Fitting an antibody to a head-tail adaptor protein

How does a binder grip a surface that mixes charged and polar groups with scattered greasy side chains? This site on a head-tail adaptor protein, built from strands and loops, poses that problem, since covering nonpolar atoms pays best when nearby polar atoms still find partners.

The target sequence is: MTALYGDTVTILRAGYLVDKYGNPTSQRDWANATRTPVSGVSVQPDVSTEATGDRGTITTGWRLFTPKGRDLDLLATDRVEFDGMALEVDGEIARYRVSGRVHHVEARLKRVTG

The starting antibody's heavy-chain and light-chain variable domains are: VH: QVQLVQSGAEVKKPGSSVKVSCKASGGTFRLNVFSWVRQAPGQGLEWMGWINPLQGSTNYAQKFQGRVIITADESSNTAYMELNSLKSEDTAVYYCAKGLGRSGYGTVSFLPGGLAIWGQGTMVTVSS VL: DIVLTQTPLSLPVSLGDQASISCRSSQSLLTVYGVNYLHWYLQKPGQSPKLLIYKASNRYSGVPDRFSGSGSGTDFTLKISRVEAEDLGVYFCSQNLRSDSITFGAGTKLELK

A model of the two together, with the target as the first chain:
Amino acid sequence: MTALYGDTVTILRAGYLVDKYGNPTSQRDWANATRTPVSGVSVQPDVSTEATGDRGTITTGWRLFTPKGRDLDLLATDRVEFDGMALEVDGEIARYRVSGRVHHVEARLKRVTG
Amino acid sequence: QVQLVQSGAEVKKPGSSVKVSCKASGGTFRLNVFSWVRQAPGQGLEWMGWINPLQGSTNYAQKFQGRVIITADESSNTAYMELNSLKSEDTAVYYCAKGLGRSGYGTVSFLPGGLAIWGQGTMVTVSS
Amino acid sequence: DIVLTQTPLSLPVSLGDQASISCRSSQSLLTVYGVNYLHWYLQKPGQSPKLLIYKASNRYSGVPDRFSGSGSGTDFTLKISRVEAEDLGVYFCSQNLRSDSITFGAGTKLELK
Repeated sequence: MTALYGDTVTILRAGYLVDKYGNPTSQRDWANATRTPVSGVSVQPDVSTEATGDRGTITTGWRLFTPKGRDLDLLATDRVEFDGMALEVDGEIARYRVSGRVHHVEARLKRVTG
Repeated sequence: QVQLVQSGAEVKKPGSSVKVSCKASGGTFRLNVFSWVRQAPGQGLEWMGWINPLQGSTNYAQKFQGRVIITADESSNTAYMELNSLKSEDTAVYYCAKGLGRSGYGTVSFLPGGLAIWGQGTMVTVSS
Repeated sequence: DIVLTQTPLSLPVSLGDQASISCRSSQSLLTVYGVNYLHWYLQKPGQSPKLLIYKASNRYSGVPDRFSGSGSGTDFTLKISRVEAEDLGVYFCSQNLRSDSITFGAGTKLELK
């Protein structure tokens, strides 16, 4: 594995909490989510180079990339655990294709709020 | 309360297969995740895999991948574990167990938060 | 695979003693949601294992309060405040941090001196 794709993430997939009668609620049970590690990916911060008084960068999100020929079992409703953070998918997951086959996957991620 | 009752002891020859059943009663079968765990005589516990009947999904321990098949029959509330190409090292008690938590509604998620309810075990002896 | 190392492997006791069993994990079992995916079981001779403690510190239904679990991350402890005859047997820790890899410790035999 090259340094470019040296990251490991954990894909979290949660079911819905159920009430005392066994009926689903609208809230997901993230503490008990299925946890699937995926290695050999790249997670890059989205940063602004615009200074805001301290001359530093501001991380606005992350981008997840798979290497050439790799698909990824990631849903827009999943969360991604990376570097001690819980991240959620921001928008659509881009599956790029060449000759009808998956070339790679890109996903935008943002911090879970709330 | 869920109860798990397993099929009886079996004696098998090397190279053959065994299929152990685990009948669940006292709960909603399809909302439970069932694991299979074995224990060789005088040894510790070894997880083999689980099945989520609601979603029809399985996961197998890497050691058993390609040799184990775990299935479920909702009409009979029974989970099955089939182990192929038996060797003498497969001599063990085979347990089914129900994990804590319940399968989610409308998702593939579940919680294996511990194996809360265990069957009585099924002795499988592999000898020539 | 995540390796769980239990110590001691054998723990001789007298009835009424305190007992303490350690489980050390090769990787942290603590998630970003504050959950430790570590569980404790007791297997009495000739019986199936029974769940005692789930998620490091939660007693399962019907488990006496003389059993307690503690620890986080990589180091976990099961304590029995006053050992009774019914507590004798083999104690296992187990982890399920990953949905596709569940492992057990080698066990600790709690036995009379």

Residues are numbered sequentially along each chain, not by an antibody convention. All structures and outcomes here come from computation, not measurement. Each mutant is made from, and compared with, the best so far, called the working design.

What follows from changing light-chain threonine 31 to alanine and valine 32 to aspartate, both in CDR-L1? The mutant ranks lower. Thr31 rests against target Arg35, while Val32 lies against target Glu81, Gly84, Met85 and Ala86, its backbone hydrogen-bonding to Glu81. The mutant cannot be placed reliably. An aspartate beside Glu81 may be repelled, though the loss cannot be assigned to either edit alone.

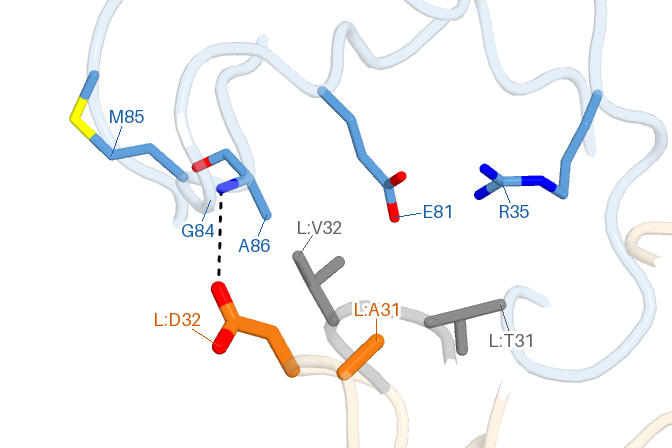
Light-chain valine 32 to aspartate and threonine 31 to alanine near target Arg35, Glu81 and Met85, with old side chains gray, new ones orange and target residues blue. Each close-up shows one of several predicted models, with close polar atoms joined by dashes; some don't hold up in repeat predictions, and the text doesn't count them.

How does light-chain tyrosine 33 to histidine fare? It is predicted to impair binding. Tyr33 lies against target Leu12 and Trp30 and hydrogen-bonds to Arg79. With histidine, no trustworthy arrangement emerges. The smaller, more polar ring probably cannot both cover the hydrophobic patch and reach the arginine.

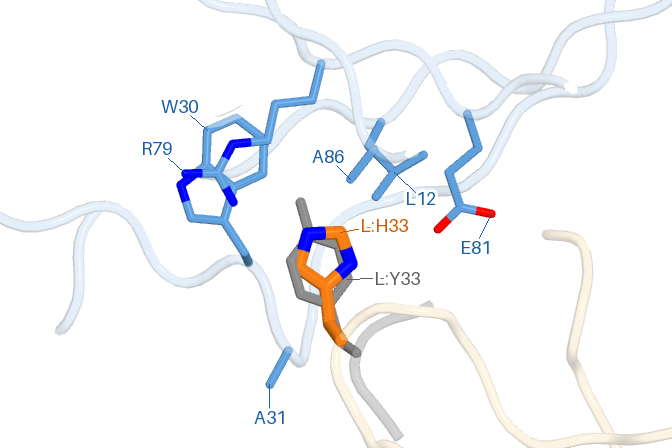
Light-chain tyrosine 33 to histidine, with target Leu12, Trp30 and Arg79.

What about heavy-chain leucine 111 to asparagine, in CDR-H3, with light-chain tyrosine 37 to phenylalanine? The modelled interaction gets stronger, and both edits enter the working design. Leu111 sat against target Asn32, whereas Asn111 only grazes Asn32, Ala33 and Arg35. Tyr37 leaned on target Arg35 and hydrogen-bonded to the Ala31 backbone, whereas Phe37 merely brushes Ala31. The antibody also shifts position, and these lighter contacts do not explain the gain.

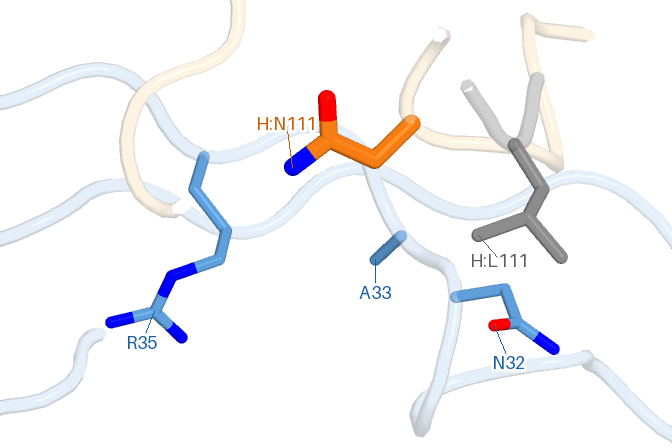
Heavy-chain leucine 111 to asparagine, with target Asn32, Ala33 and Arg35.

What comes of heavy-chain valine 108 to proline and serine 109 to proline, plus light-chain phenylalanine 37 to glutamate? This mutant is inferior by the score. Val108 skims target Arg13, Ala14 and Gly15, while Pro108 makes no lasting contact. Positions 109 and 37 keep their faint contacts with target Gly15 and Ala31, respectively. Adjacent prolines may constrain the loop, or the new charge may be poorly accommodated, but the contacts reveal little.

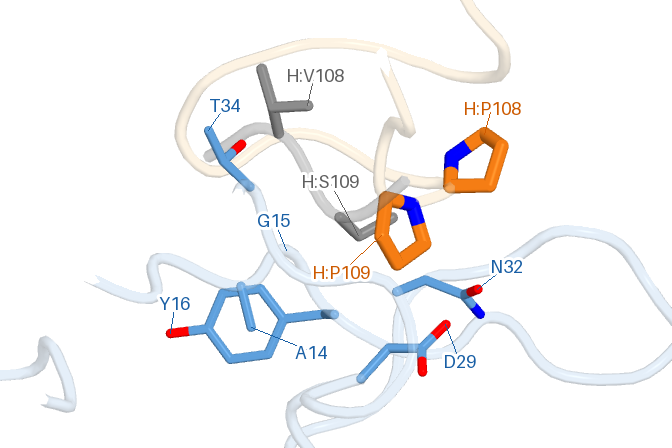
Heavy-chain serine 109 to proline and valine 108 to proline, with target Ala14, Gly15 and Thr34.

How does heavy-chain serine 109 to tryptophan compare? It ranks lower. Serine hardly reaches target Gly15, while tryptophan settles against Ala33 and Thr34 as the antibody moves. Accommodating the large ring may disturb the fit elsewhere, so added contact is no guarantee of progress.

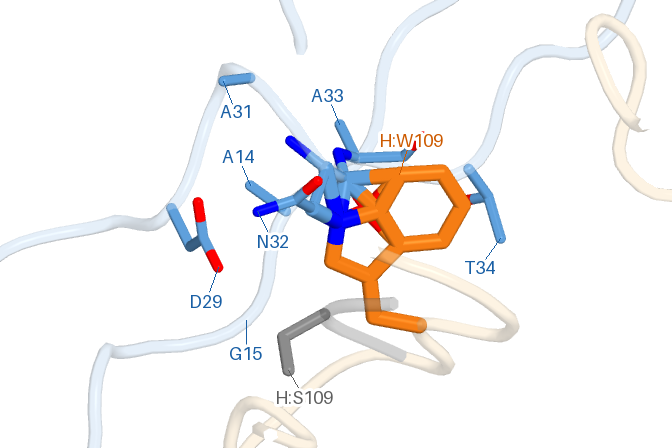
Heavy-chain serine 109 to tryptophan, with target Gly15, Ala33 and Thr34.

What happens with heavy-chain tyrosine 105 to isoleucine and light-chain tyrosine 33 to leucine? The modelled interaction gets weaker. In the working design, Tyr105 rests on target Pro24 and shares a backbone hydrogen bond with Tyr16. The mutant has no dependable placement. Leucine could suit the greasy target Leu12 and Trp30, but it lacks Tyr33's hydroxyl for Arg79, a plausible cost that is not separated here from the heavy-chain edit.

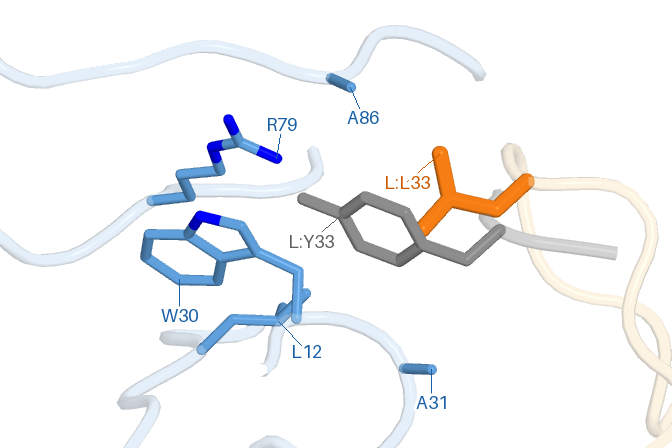
Light-chain tyrosine 33 to leucine, with target Leu12, Trp30 and Arg79.

What does light-chain arginine 98 to tyrosine do in CDR-L3? It is predicted to improve binding and is carried forward. Arg98 lay against target Pro37, and after some repositioning Tyr98 covers Thr10 and Arg35 as well. A flat ring suits proline and the long side chain of arginine, and removing a positive charge near Arg35 may also help. As a lone edit, it earns the credit.

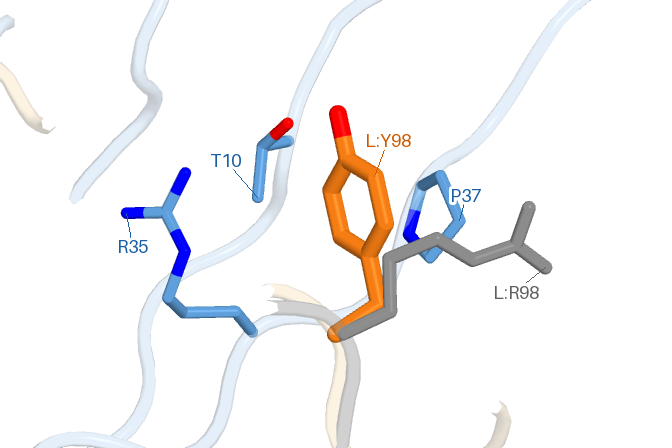
Light-chain arginine 98 to tyrosine, with target Thr10, Arg35 and Pro37.

And heavy-chain phenylalanine 110 to asparagine? The ranking is essentially unchanged, so phenylalanine stays. Phe110 only brushes target Asn32 and Thr34, while Asn110 sits more closely against Thr34. The ring apparently contributes little at this polar stretch.

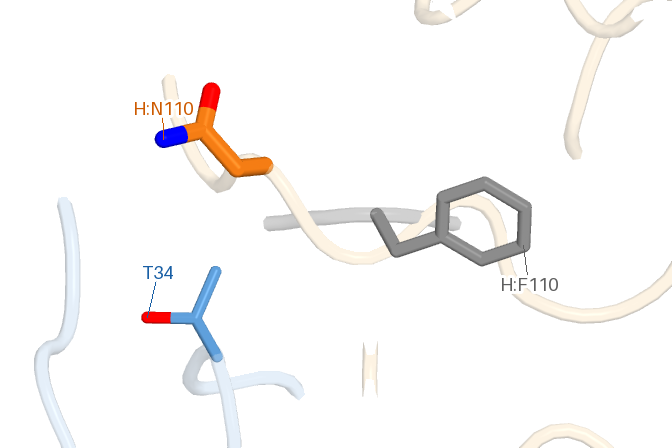
Heavy-chain phenylalanine 110 to asparagine, with target Thr34.

Where do heavy-chain tyrosine 105 to aspartate, heavy-chain valine 108 to proline and light-chain tyrosine 98 to histidine lead? Together they rank lower. None of the new residues holds a stable contact, so Tyr105's hold on target Tyr16 and Pro24 disappears, as does Tyr98's on Thr10, Arg35 and Pro37. In the altered arrangement, light-chain Phe37 meets target Arg35, but light-chain Val32 loses Met85 and its hydrogen bond to Glu81. Losing Tyr98 plausibly contributes, given its earlier benefit.

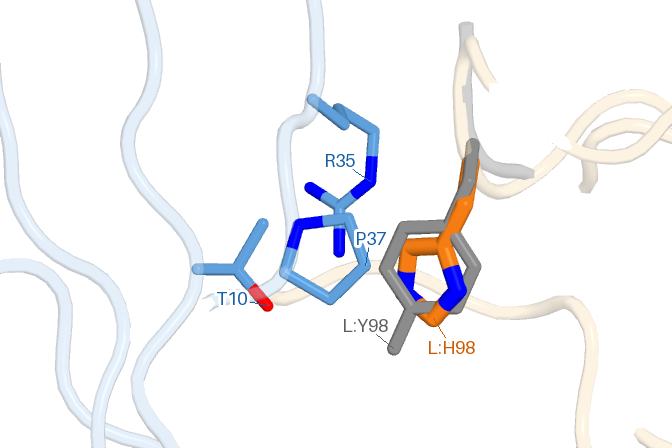
Light-chain tyrosine 98 to histidine, with target Thr10, Arg35 and Pro37.

What if heavy-chain tyrosine 105 to aspartate comes with heavy-chain phenylalanine 110 to arginine and glycine 113 to asparagine? The combination is superior by the score and becomes the working design. Arg110 hydrogen-bonds to the backbone of target Ala33, despite lying near the similarly charged Arg35. Asp105 only skims target Gly15 and Tyr16, and Asn113, like the glycine, has no persistent contact. The antibody resettles, bringing heavy-chain Pro112 against target Asn32. These new contacts may explain the gain, but no edit is isolated. Tyr105 is evidently dispensable in this setting.

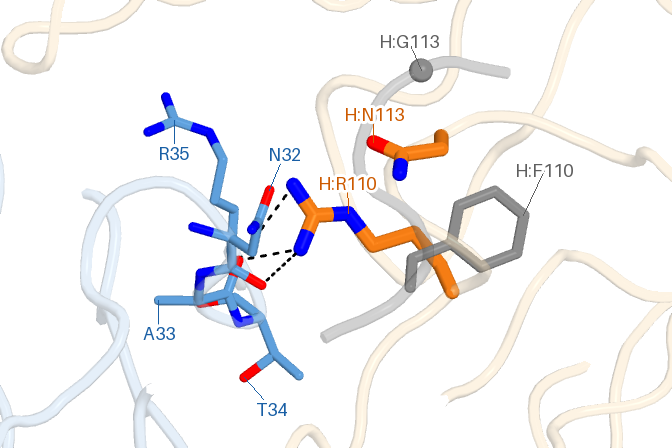
Heavy-chain phenylalanine 110 to arginine and glycine 113 to asparagine, with target Asn32, Ala33 and Arg35.

What results from heavy-chain glycine 104 to isoleucine, with light-chain tyrosine 33 to tryptophan and tyrosine 98 to arginine? The modelled interaction gets much weaker. Gly104 lightly touches target Val18 and Pro24, and Tyr33 by now covers Ala31 alongside Leu12 and Trp30. No credible arrangement is found for the mutant. Undoing the helpful edit at 98 while enlarging the other side chains offers several possible causes.

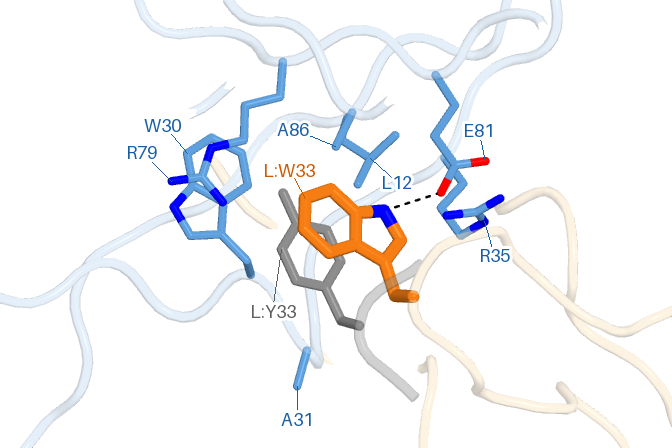
Light-chain tyrosine 33 to tryptophan, with target Leu12, Trp30 and Arg79.

How about heavy-chain valine 108 to isoleucine, with light-chain tyrosine 33 to isoleucine and tyrosine 98 to phenylalanine? This mutant ranks far lower. Phe98 still covers target Thr10, Arg35 and Pro37, and Ile108 remains marginal, but Ile33 loses its footing on the target. As the antibody moves, light-chain Ser99 meets target Thr34, while light-chain Lys55 loses its hydrogen bond to Asn32 and Leu97 stops leaning on Arg35. The pattern casts most suspicion on position 33.

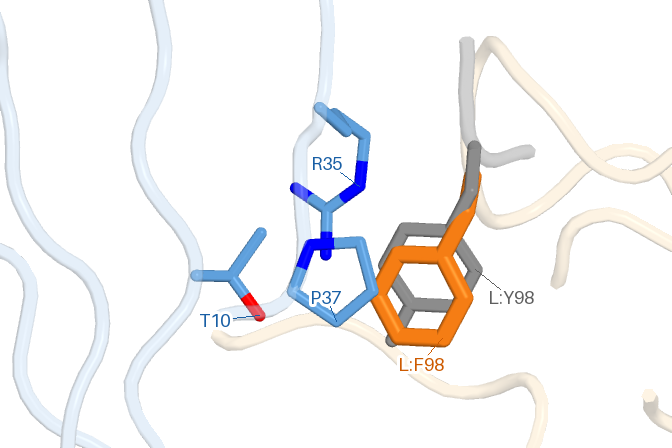
Light-chain tyrosine 98 to phenylalanine, with target Thr10, Arg35 and Pro37.

What does heavy-chain serine 109 to proline do alone? The score stays about level, and serine is retained. Ser109 now grazes target Thr34, and proline fits against it more closely without evident benefit. Its tolerance here suggests that the other edits caused the earlier double-proline mutant's decline, although the surroundings have since changed.

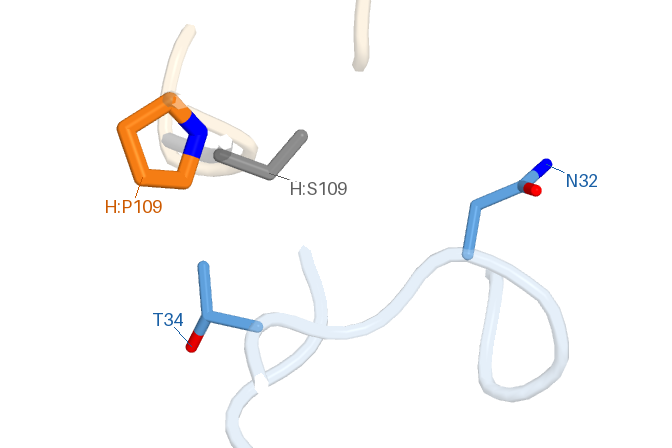
Heavy-chain serine 109 to proline, with target Asn32 and Thr34.

What is the effect of heavy-chain proline 112 to leucine with light-chain tyrosine 33 to tryptophan? The pair is predicted to impair binding severely. Trp33 lies against target Leu12, Arg79, Ala86 and Val112 and hydrogen-bonds to Glu81, but gives up Trp30, Ala31 and the hydrogen bond to Arg79. Leu112 leaves target Asn32 and just brushes Thr34. In the shifted complex, heavy-chain Asn111 meets target Asn32 and light-chain Phe37 meets Arg35, while heavy-chain Arg110 loses its bond to Ala33. The new contacts apparently cannot replace the old.

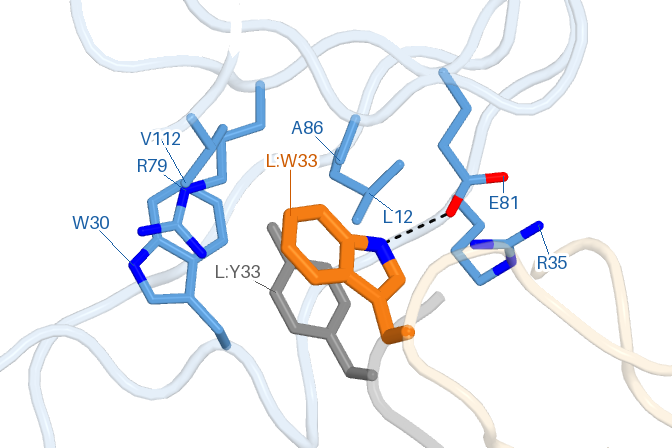
Light-chain tyrosine 33 to tryptophan, with target Leu12, Trp30, Arg79 and Glu81.

How do heavy-chain glycine 104 to tyrosine and light-chain tyrosine 33 to threonine fare? They are markedly inferior by the score. Tyr104 only skims target Val18, and Thr33 keeps no firm contact, probably because it is too short to bridge Leu12, Trp30 and Arg79. The antibody shifts, again breaking light-chain Lys55's hydrogen bond to target Asn32 and lifting light-chain Leu97's side chain from Arg35.

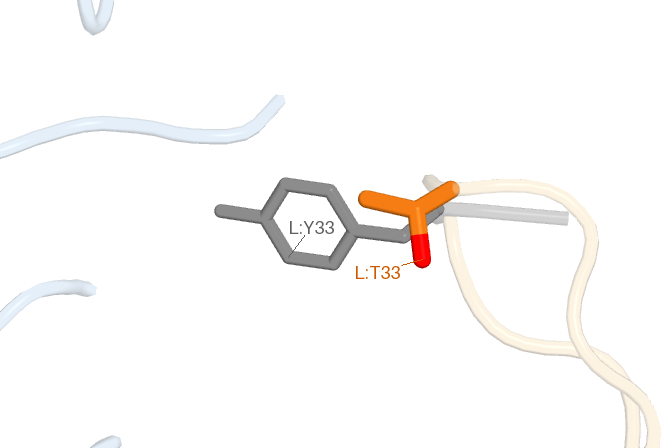
Light-chain tyrosine 33 to threonine, with the old binder laid onto the new pose and no target residue near enough to draw.

The best design overall carries heavy-chain Asp105, Arg110, Asn111 and Asn113 with light-chain Phe37 and Tyr98. It ranks far higher than the start, though its predicted interface is only moderately certain.

Its sequences are: VH: QVQLVQSGAEVKKPGSSVKVSCKASGGTFRLNVFSWVRQAPGQGLEWMGWINPLQGSTNYAQKFQGRVIITADESSNTAYMELNSLKSEDTAVYYCAKGLGRSGDGTVSRNPNGLAIWGQGTMVTVSS VL: DIVLTQTPLSLPVSLGDQASISCRSSQSLLTVYGVNFLHWYLQKPGQSPKLLIYKASNRYSGVPDRFSGSGSGTDFTLKISRVEAEDLGVYFCSQNLYSDSITFGAGTKLELK

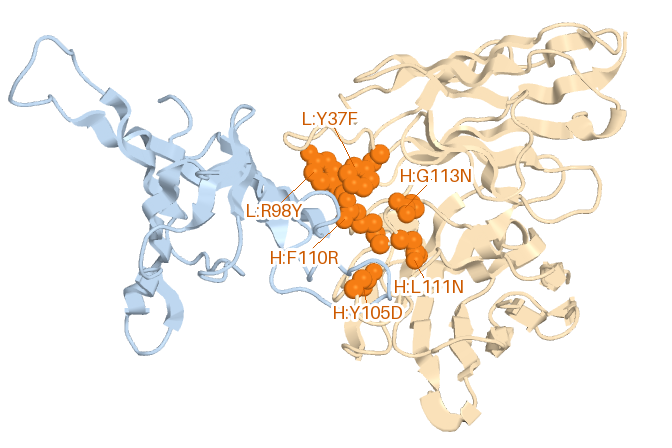
The whole final complex, with the target pale blue, the binder pale orange and side chains that differ from the start as orange spheres.

The predictions favor an interface carried mainly by the light chain. Position 33 wants tyrosine, with a ring for target Leu12, Trp30 and Ala31 and a hydroxyl for Arg79. Every mutant replacing it ranks lower, though only histidine is tested alone. Light-chain position 98 favors tyrosine across target Thr10, Arg35 and Pro37. Around these, the favored design keeps a small nonpolar Val32 beside target Glu81 and Met85, Thr31 against Arg35, Lys55 hydrogen-bonded to Asn32, and Leu97 and Ser99 bonding to Arg35 through backbone atoms.

From the heavy chain, the predictions favor a hydrogen-bond donor, Arg110, for the target Ala33 backbone and a compact Pro112 against Asn32, although neither is tested alone. They argue against replacing light-chain Tyr33, against a bulky tryptophan at heavy-chain 109 and, more tentatively, against placing an acid beside target Glu81.